Designing a nanobody against ribosomal protein bS6

The chemical problem at this site was a mixed surface. The target's strands and an adjoining loop set aromatic and aliphatic side chains among glutamates, lysines and arginines, so a binder had to cover greasy patches without stranding the charges beside them. The target was small ribosomal subunit protein bS6 from an unclassified member of candidate division Zixibacteria.

Target sequence: MKKYETTFVLDSVLDNDSIEKEIKKVSDVITNSGGNIIKSEKWGIKRFAYPIAGKQQGFYTYIVFEGSPKTPQELEKIYKLNEACLRFLTVIHSGEEISAVTEKKPEVTTGAK

Starting nanobody: QVQLVESGGGLVQAGASLRLSCAASGSFSWSHVKEMGWYRQAPGKQRELVAAISAADGSTNYADSVKGRFTISRDRAKNMVYLQMNSLKPEDTAVYYCNFELGVLGATFDSWGQGTQVTVSS

Computed backbone of the complex, before any changes:
Amino acid sequence: MKKYETTFVLDSVLDNDSIEKEIKKVSDVITNSGGNIIKSEKWGIKRFAYPIAGKQQGFYTYIVFEGSPKTPQELEKIYKLNEACLRFLTVIHSGEEISAVTEKKPEVTTGAK
Amino acid sequence: QVQLVESGGGLVQAGASLRLSCAASGSFSWSHVKEMGWYRQAPGKQRELVAAISAADGSTNYADSVKGRFTISRDRAKNMVYLQMNSLKPEDTAVYYCNFELGVLGATFDSWGQGTQVTVSS
């Protein structure tokens, strides 16, 4: 099992109940694939530096989890199908991946809808 | 979110040295961090940049008033950012704040520590 972090951005027009429902969907993918959630944080509404899909802001959620390498692929599928999900990124949560930030691009999927 | 805790402040006489430490913890990735820095705010004044270090290439930027006296550094393995303050002057008296500037999926935002008091007596 490896430690991952996943960040996703929801359309800020969603109410709190809808946001919690979307967070639960992500959490369920992690746990149903045998993973363990270490940390789940709502970072709240953040303003974009430029409009994304015509939106000026989004609701950020950050989750750190342990899981199999298949879990990031499953998360990507649900993010891509979710019309309320504006952006997402899942990466390995390790110091070695962070320390290589200036020399090469991560081998992860970033989605914009 | 990242949580920042400053330490190392205190009361010292002019000419003394202090080393401030900033411990980063919580839910963060170094890939989110664009810049780390120290700011200070004296009573009745605006918060001002003291020193910053770029996460990308390690380049540093200092306020003119502290150049040659203060040095910012980082230890990514320990999740620490430091400010070495030498030749302290009474005008360095302020609350010092650690700051991480983060960039995540199209947004830029800051995390701040609670601050640590530095008082320099003449």

Residues are numbered sequentially along each chain, without an antibody numbering scheme. Every structure and binding outcome here was computed, and none was measured. Each design was built on the best one so far, called the reference, and compared with it.

Design 1. With H32S, the binder was predicted to underperform the reference. His32, in CDR1, had rested against the target's Tyr62. The variant gave no reliable pose, but a plausible reading was that serine was too small to replace that ring contact.

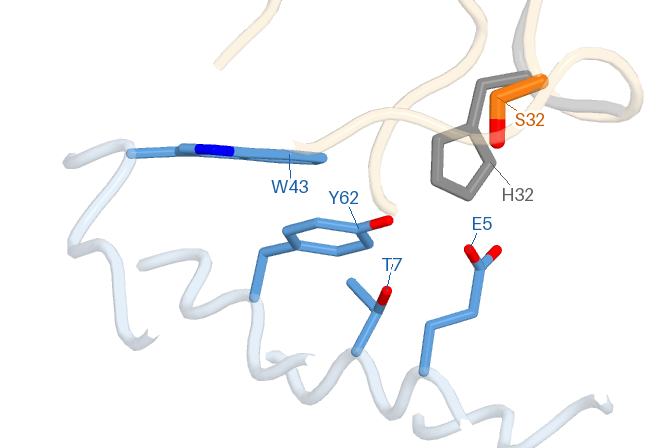
H32S overlaid on the earlier pose near target Trp43 and Tyr62, with the old side chain gray, the new one orange and target residues blue. Only one of the repeated predictions is pictured each time, with dashes for its possible hydrogen bonds; the text goes by what most predictions agree on, which may be fewer bonds.

Design 2. Introduced into CDR3, L105R was a predicted setback for binding. Leu105 had nestled among the target's Thr7, Val9, Tyr60, Arg87 and Phe88, its backbone hydrogen-bonded to Tyr60. Arginine could not be placed confidently. A positive charge probably suited neither this largely nonpolar pocket nor the arginine already lining it.

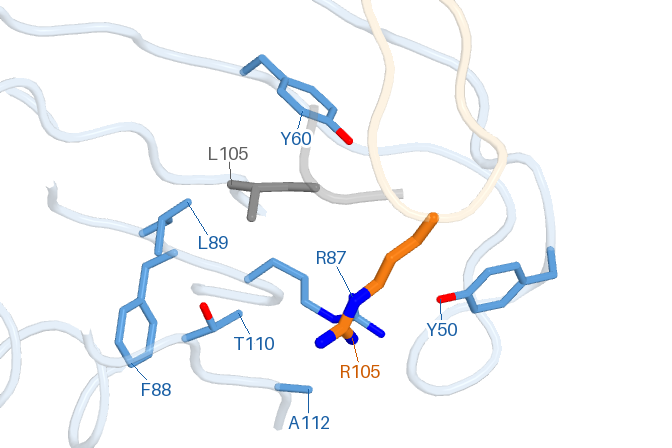
L105R overlaid on the earlier pose, with target Tyr60, Arg87, Phe88 and Leu89.

Design 3. Next came G26L, which gave a looser predicted binder than the reference. Gly26 of CDR1 had only grazed the target's Lys39, and the new pose was uncertain, so contacts explained little. The loop may have needed glycine's flexibility or small size.

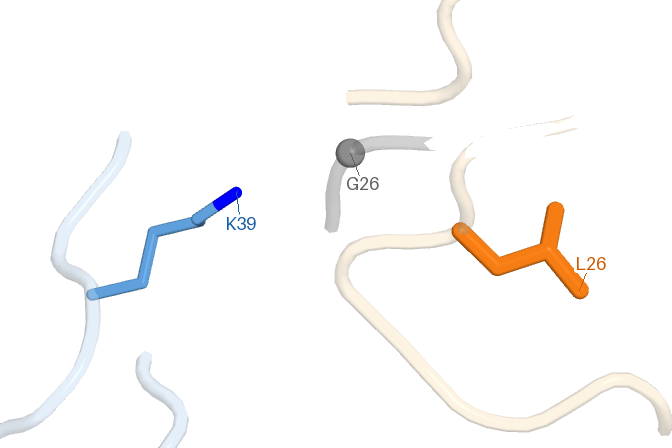
G26L overlaid on the earlier pose, beside target Lys39.

Design 4. S29K+H32V left the binder's modelled hold on the target looser. In CDR1, Ser29 had hydrogen-bonded to the target's Glu5, and His32 had leaned on its Tyr62. Lysine could in principle pair with glutamate, but no dependable pose emerged. Losing the histidine was a possible cause, as in design 1, though the two mutations could not be separated.

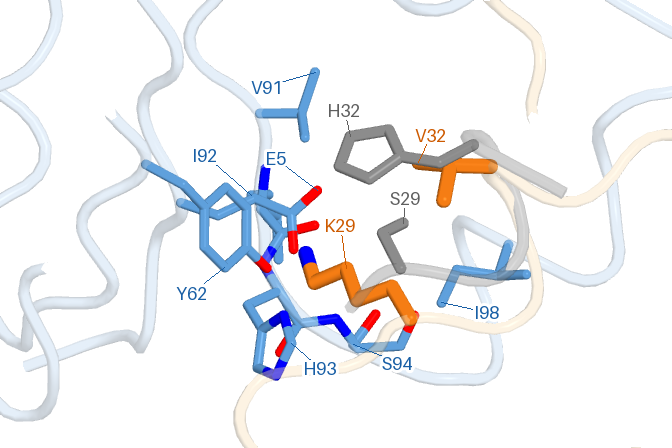
S29K+H32V overlaid on the earlier pose, with target Glu5 and Tyr62.

Design 5. Under F28W+G103F, predicted affinity went up sharply, and this design became the reference. Trp28 in CDR1 merely brushed the target's Tyr62 and His93, as phenylalanine had. In CDR3, Phe103 just reached the target's Ala49, where glycine had made no lasting contact. The pose shifted, however: the binder's Gln1 gained a hydrogen bond to the backbone of target Trp43, and its Ala107 settled against target Phe48. The larger rings may have acted indirectly by shaping the loops, and neither could be credited alone.

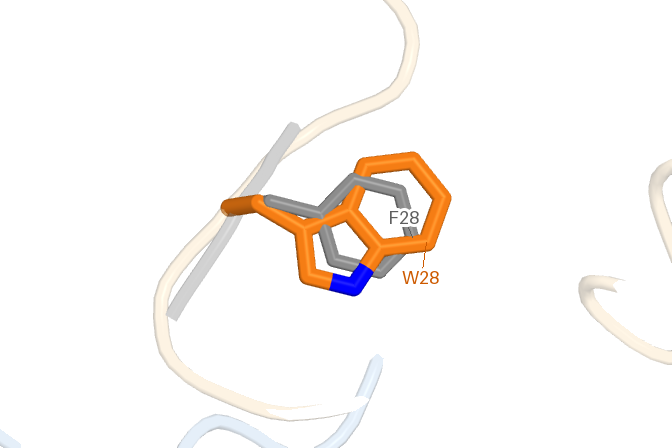
F28W, with the old binder overlaid on the new pose and no target residue close enough to draw.

Design 6. With F109W, the binder was predicted to outperform the reference by a wide margin, and it took over that role. This CDR3 position lay against the target's Trp43 and Lys46 both before and after. The pose adjusted, and the binder's Ala107 now met Lys46 too. Tryptophan's broader ring probably made a better partner for an aromatic neighbour and a lysine's long hydrocarbon stem.

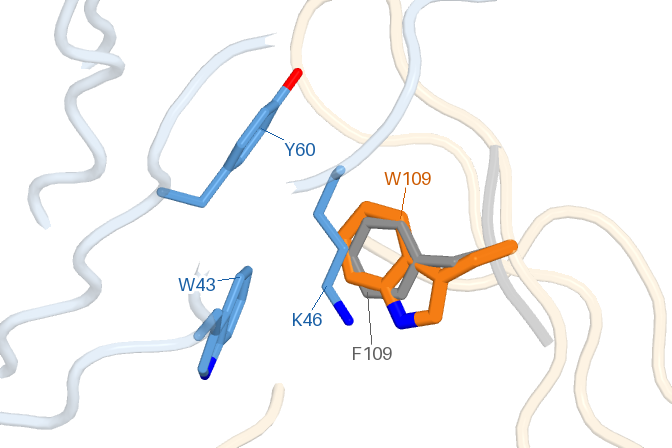
F109W, with the old binder overlaid on the new pose, near target Trp43, Lys46 and Tyr60.

Design 7. A55G+W109F was a major setback for predicted binding. Position 55, in CDR2, made no persistent target contact in either form. Phe109 kept the target's Trp43 and Lys46 and added its Tyr60, while the binder's His32 gained a hydrogen bond to target Glu5. But the binder's Ala107 lost target Lys46 and Phe48. Undoing design 6 was the likelier cause, although a cost from glycine could not be excluded.

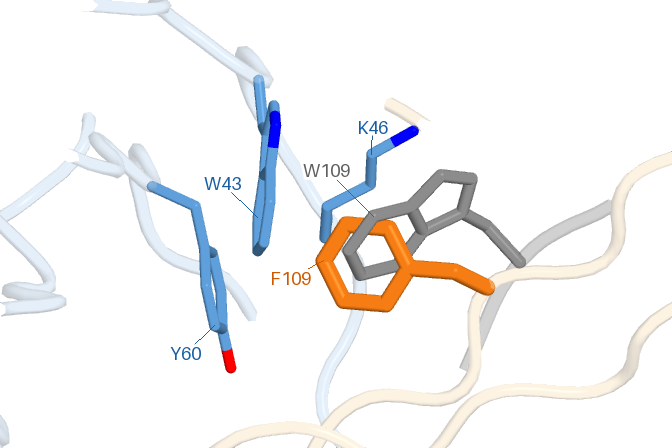
W109F, with target Trp43, Lys46 and Tyr60.

Design 8. The pair F103Y+W109F produced a much looser predicted binder than the reference. Phe103 had skimmed the target's Ala49 and Tyr50, whereas Tyr103 skimmed only Tyr50. Phe109 still lay on target Trp43 and Lys46, but the pose moved and the binder's Ala107 again lost Lys46. That recurring loss suggested that Trp109 helped seat the neighbouring loop. The tyrosine's own effect remained unknown.

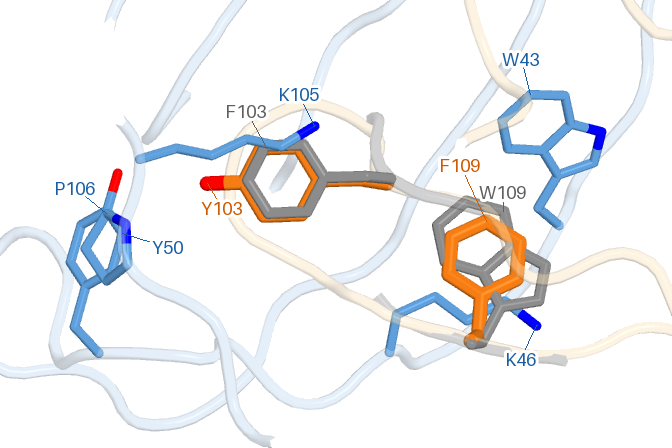
F103Y+W109F, with the old binder overlaid on the new pose, near target Trp43, Lys46 and Tyr50.

Design 9. V104R+L105F left the computed hold on the target far looser. In CDR3, Val104 had sat against the target's Trp43 and Tyr60, and Leu105 had filled its pocket, which in this reference included target Leu89. Both backbones had hydrogen-bonded to Tyr60. No trustworthy pose remained. A charge against the aromatic patch, a rigid ring in the leucine's pocket, or both could have been responsible.

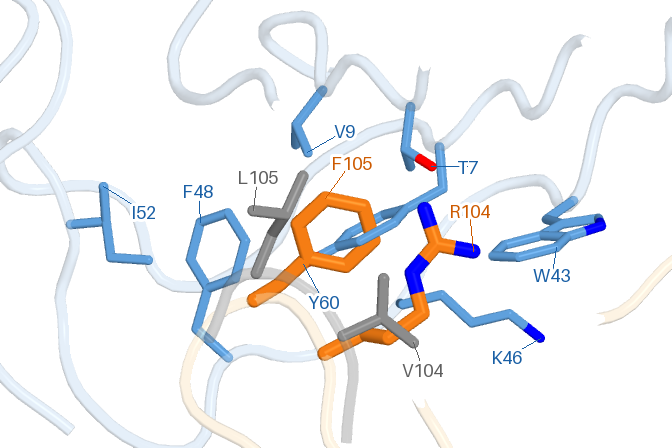
V104R+L105F overlaid on the earlier pose, with target Thr7, Val9, Trp43 and Tyr60.

Design 10. Under S27R, predicted affinity went down steeply. Ser27 of CDR1 had hydrogen-bonded to the target's Glu41 and fitted against both Glu41 and Tyr62. Arginine formed no salt bridge with that glutamate and lay along target Lys39 instead. The pose shifted, and the binder's Gly26 lost the backbone hydrogen bond it had made to Lys39 in this reference. The spot apparently suited a short hydroxyl side chain better than a long cation.

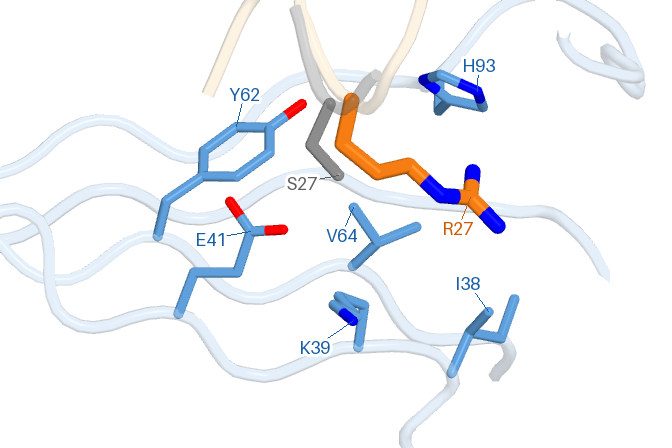
S27R, with the old binder overlaid on the new pose, near target Lys39, Glu41 and Tyr62.

Design 11. With S29R, the binder was predicted to perform like the reference, which kept its place. Arginine replaced serine's hydrogen bond to the target's Glu5 with a salt bridge and packing. The binder's Ser27 gained a hydrogen bond to target Lys39, and its Trp109 reached target Tyr60. In exchange, the binder's Gly26 lost its bond to Lys39, its Ser27 no longer pressed on target Glu41, and its His32 left target Trp43. Gains and losses seemed to cancel.

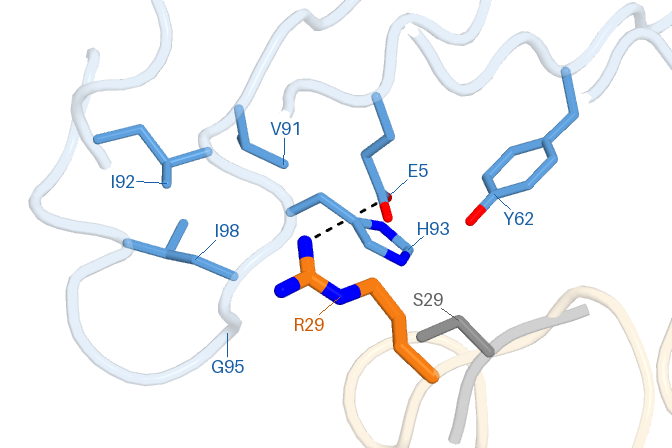
S29R, with target Glu5, Tyr62 and His93.

Design 12. Introduced into CDR3, T108S was a neutral change for predicted binding and was not kept. Threonine had made glancing contact with the target's Arg47 and Ala49, and serine did so only with Arg47. The binder's Ser27 also eased away from target Glu41. The missing methyl group apparently contributed little.

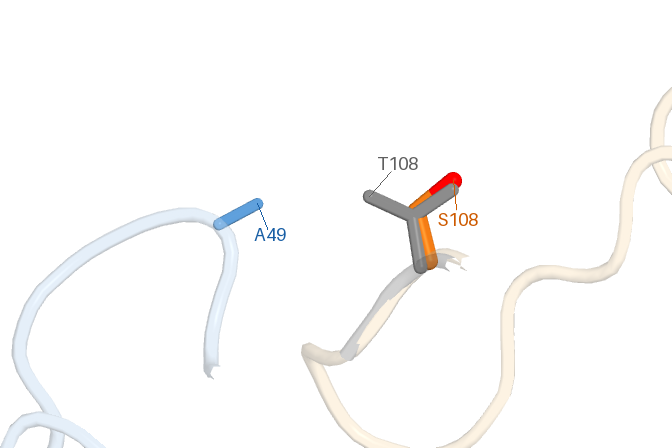
T108S, beside target Ala49.

Design 13. G26D+G106Y gave a far looser predicted binder than the reference. Locally, both mutations looked attractive. Asp26 traded glycine's backbone hydrogen bond to the target's Lys39 for a salt bridge. Tyr106, in CDR3, kept the backbone-to-backbone bond with target Ala49 and added packing against target Ile52 and Arg87. Yet the pose shifted, and the binder's Ser27 lost its hydrogen bond to target Glu41 and its packing on Glu41 and Tyr62. Either added side chain might have levered CDR1 out of place.

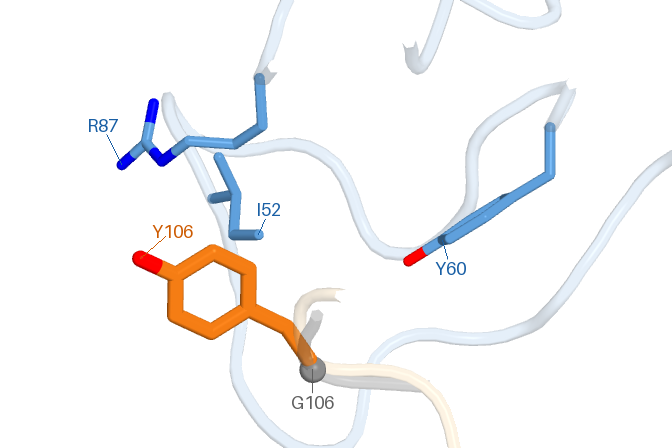
G106Y, with the old binder overlaid on the new pose, near target Ile52, Tyr60 and Arg87.

Design 14. S29Y+L105G left the predicted hold on the target much looser, with no credible pose. The binder gave up both the serine that bonded to target Glu5 and the leucine that filled the pocket around target Val9 and Phe88. Glycine would leave that pocket empty, a likely cost, but the tyrosine's share was unresolved.

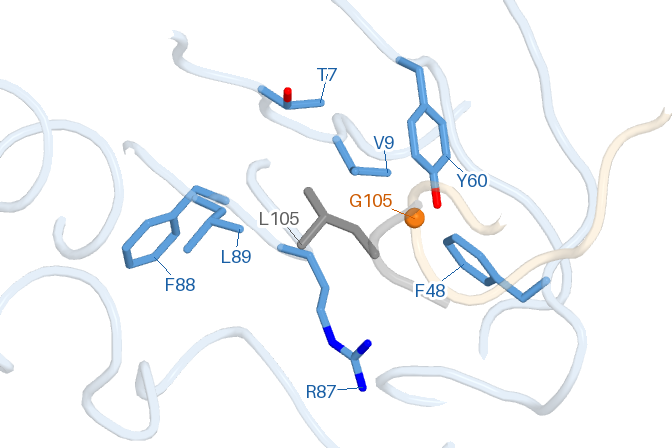
L105G overlaid on the earlier pose, with target Thr7, Val9, Tyr60 and Phe88.

Design 15. Under F103W, predicted affinity held steady, and phenylalanine was retained. Tryptophan sat more firmly on the target's Ala49, where phenylalanine had only brushed Ala49 and Tyr50. This edge of the interface appeared to accept a larger ring without rewarding it.

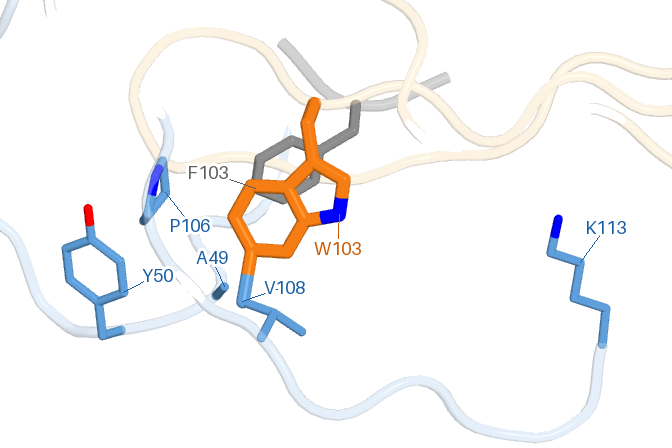
F103W, with target Ala49 and Tyr50.

Design 16. With A107M+W109Q, the binder was predicted to underperform the reference. Met107 kept alanine's contacts with the target's Lys46 and Tyr60, including the backbone hydrogen bond, but exchanged target Phe48 for Trp43. Gln109 lost Trp43 and scarcely reached Lys46. As the pose moved, the binder's Phe103 gained packing on target Tyr50, but its Gln1 lost a backbone bond to target Glu41 and contact with Trp43, and its Ser27 stopped packing on Glu41. Methionine may have partly covered for the missing ring, though neither mutation was isolated.

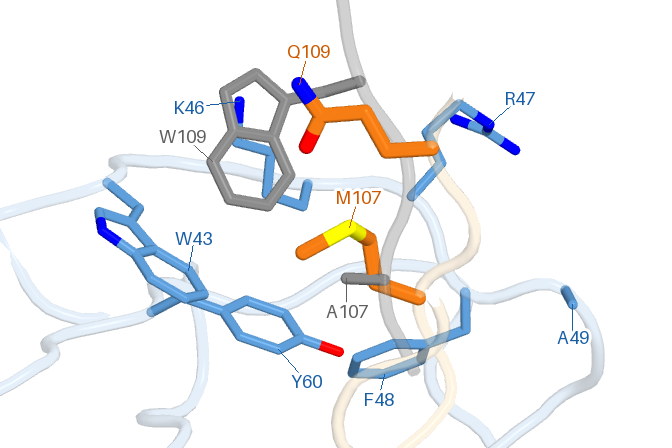
A107M+W109Q, with the old binder overlaid on the new pose, near target Trp43, Lys46, Phe48 and Tyr60.

The best design overall was design 6, carrying F28W+G103F+F109W. It was predicted to bind far better than the starting nanobody, with a confidently modelled interface.

Final sequence: QVQLVESGGGLVQAGASLRLSCAASGSWSWSHVKEMGWYRQAPGKQRELVAAISAADGSTNYADSVKGRFTISRDRAKNMVYLQMNSLKPEDTAVYYCNFELFVLGATWDSWGQGTQVTVSS

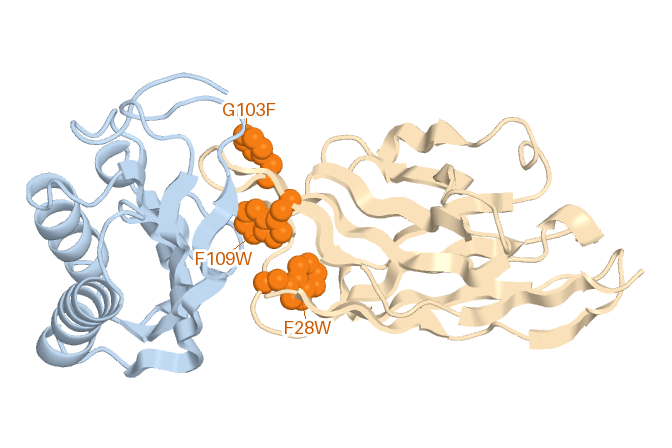
The final complex, with the target pale blue, the binder pale orange and the side chains that differ from the start as orange spheres.

So what did this target want? The predictions favored a largely nonpolar CDR3, with Val104 against the target's Trp43 and Tyr60, Leu105 in its pocket around Val9 and Phe88, and Trp109 over its Trp43 and Lys46. The backbones of binder residues 104, 105 and 107 bonded to target Tyr60, and that of Gly106 to target Ala49. Trp28 and Phe103 helped as a pair, with tryptophan equally acceptable at 103.

On the polar side, the predictions favored the binder's framework Gln1 beside target Glu41 and Trp43, Gly26 by target Lys39, Ser27 on target Glu41, and His32 against target Tyr62. Serine or arginine served at binder position 29, facing target Glu5. They argued against arginine at 27 or 105, leucine at 26, and smaller side chains at 32 or 109. They also gave little reason to pursue a new salt bridge at the expense of contacts already in place.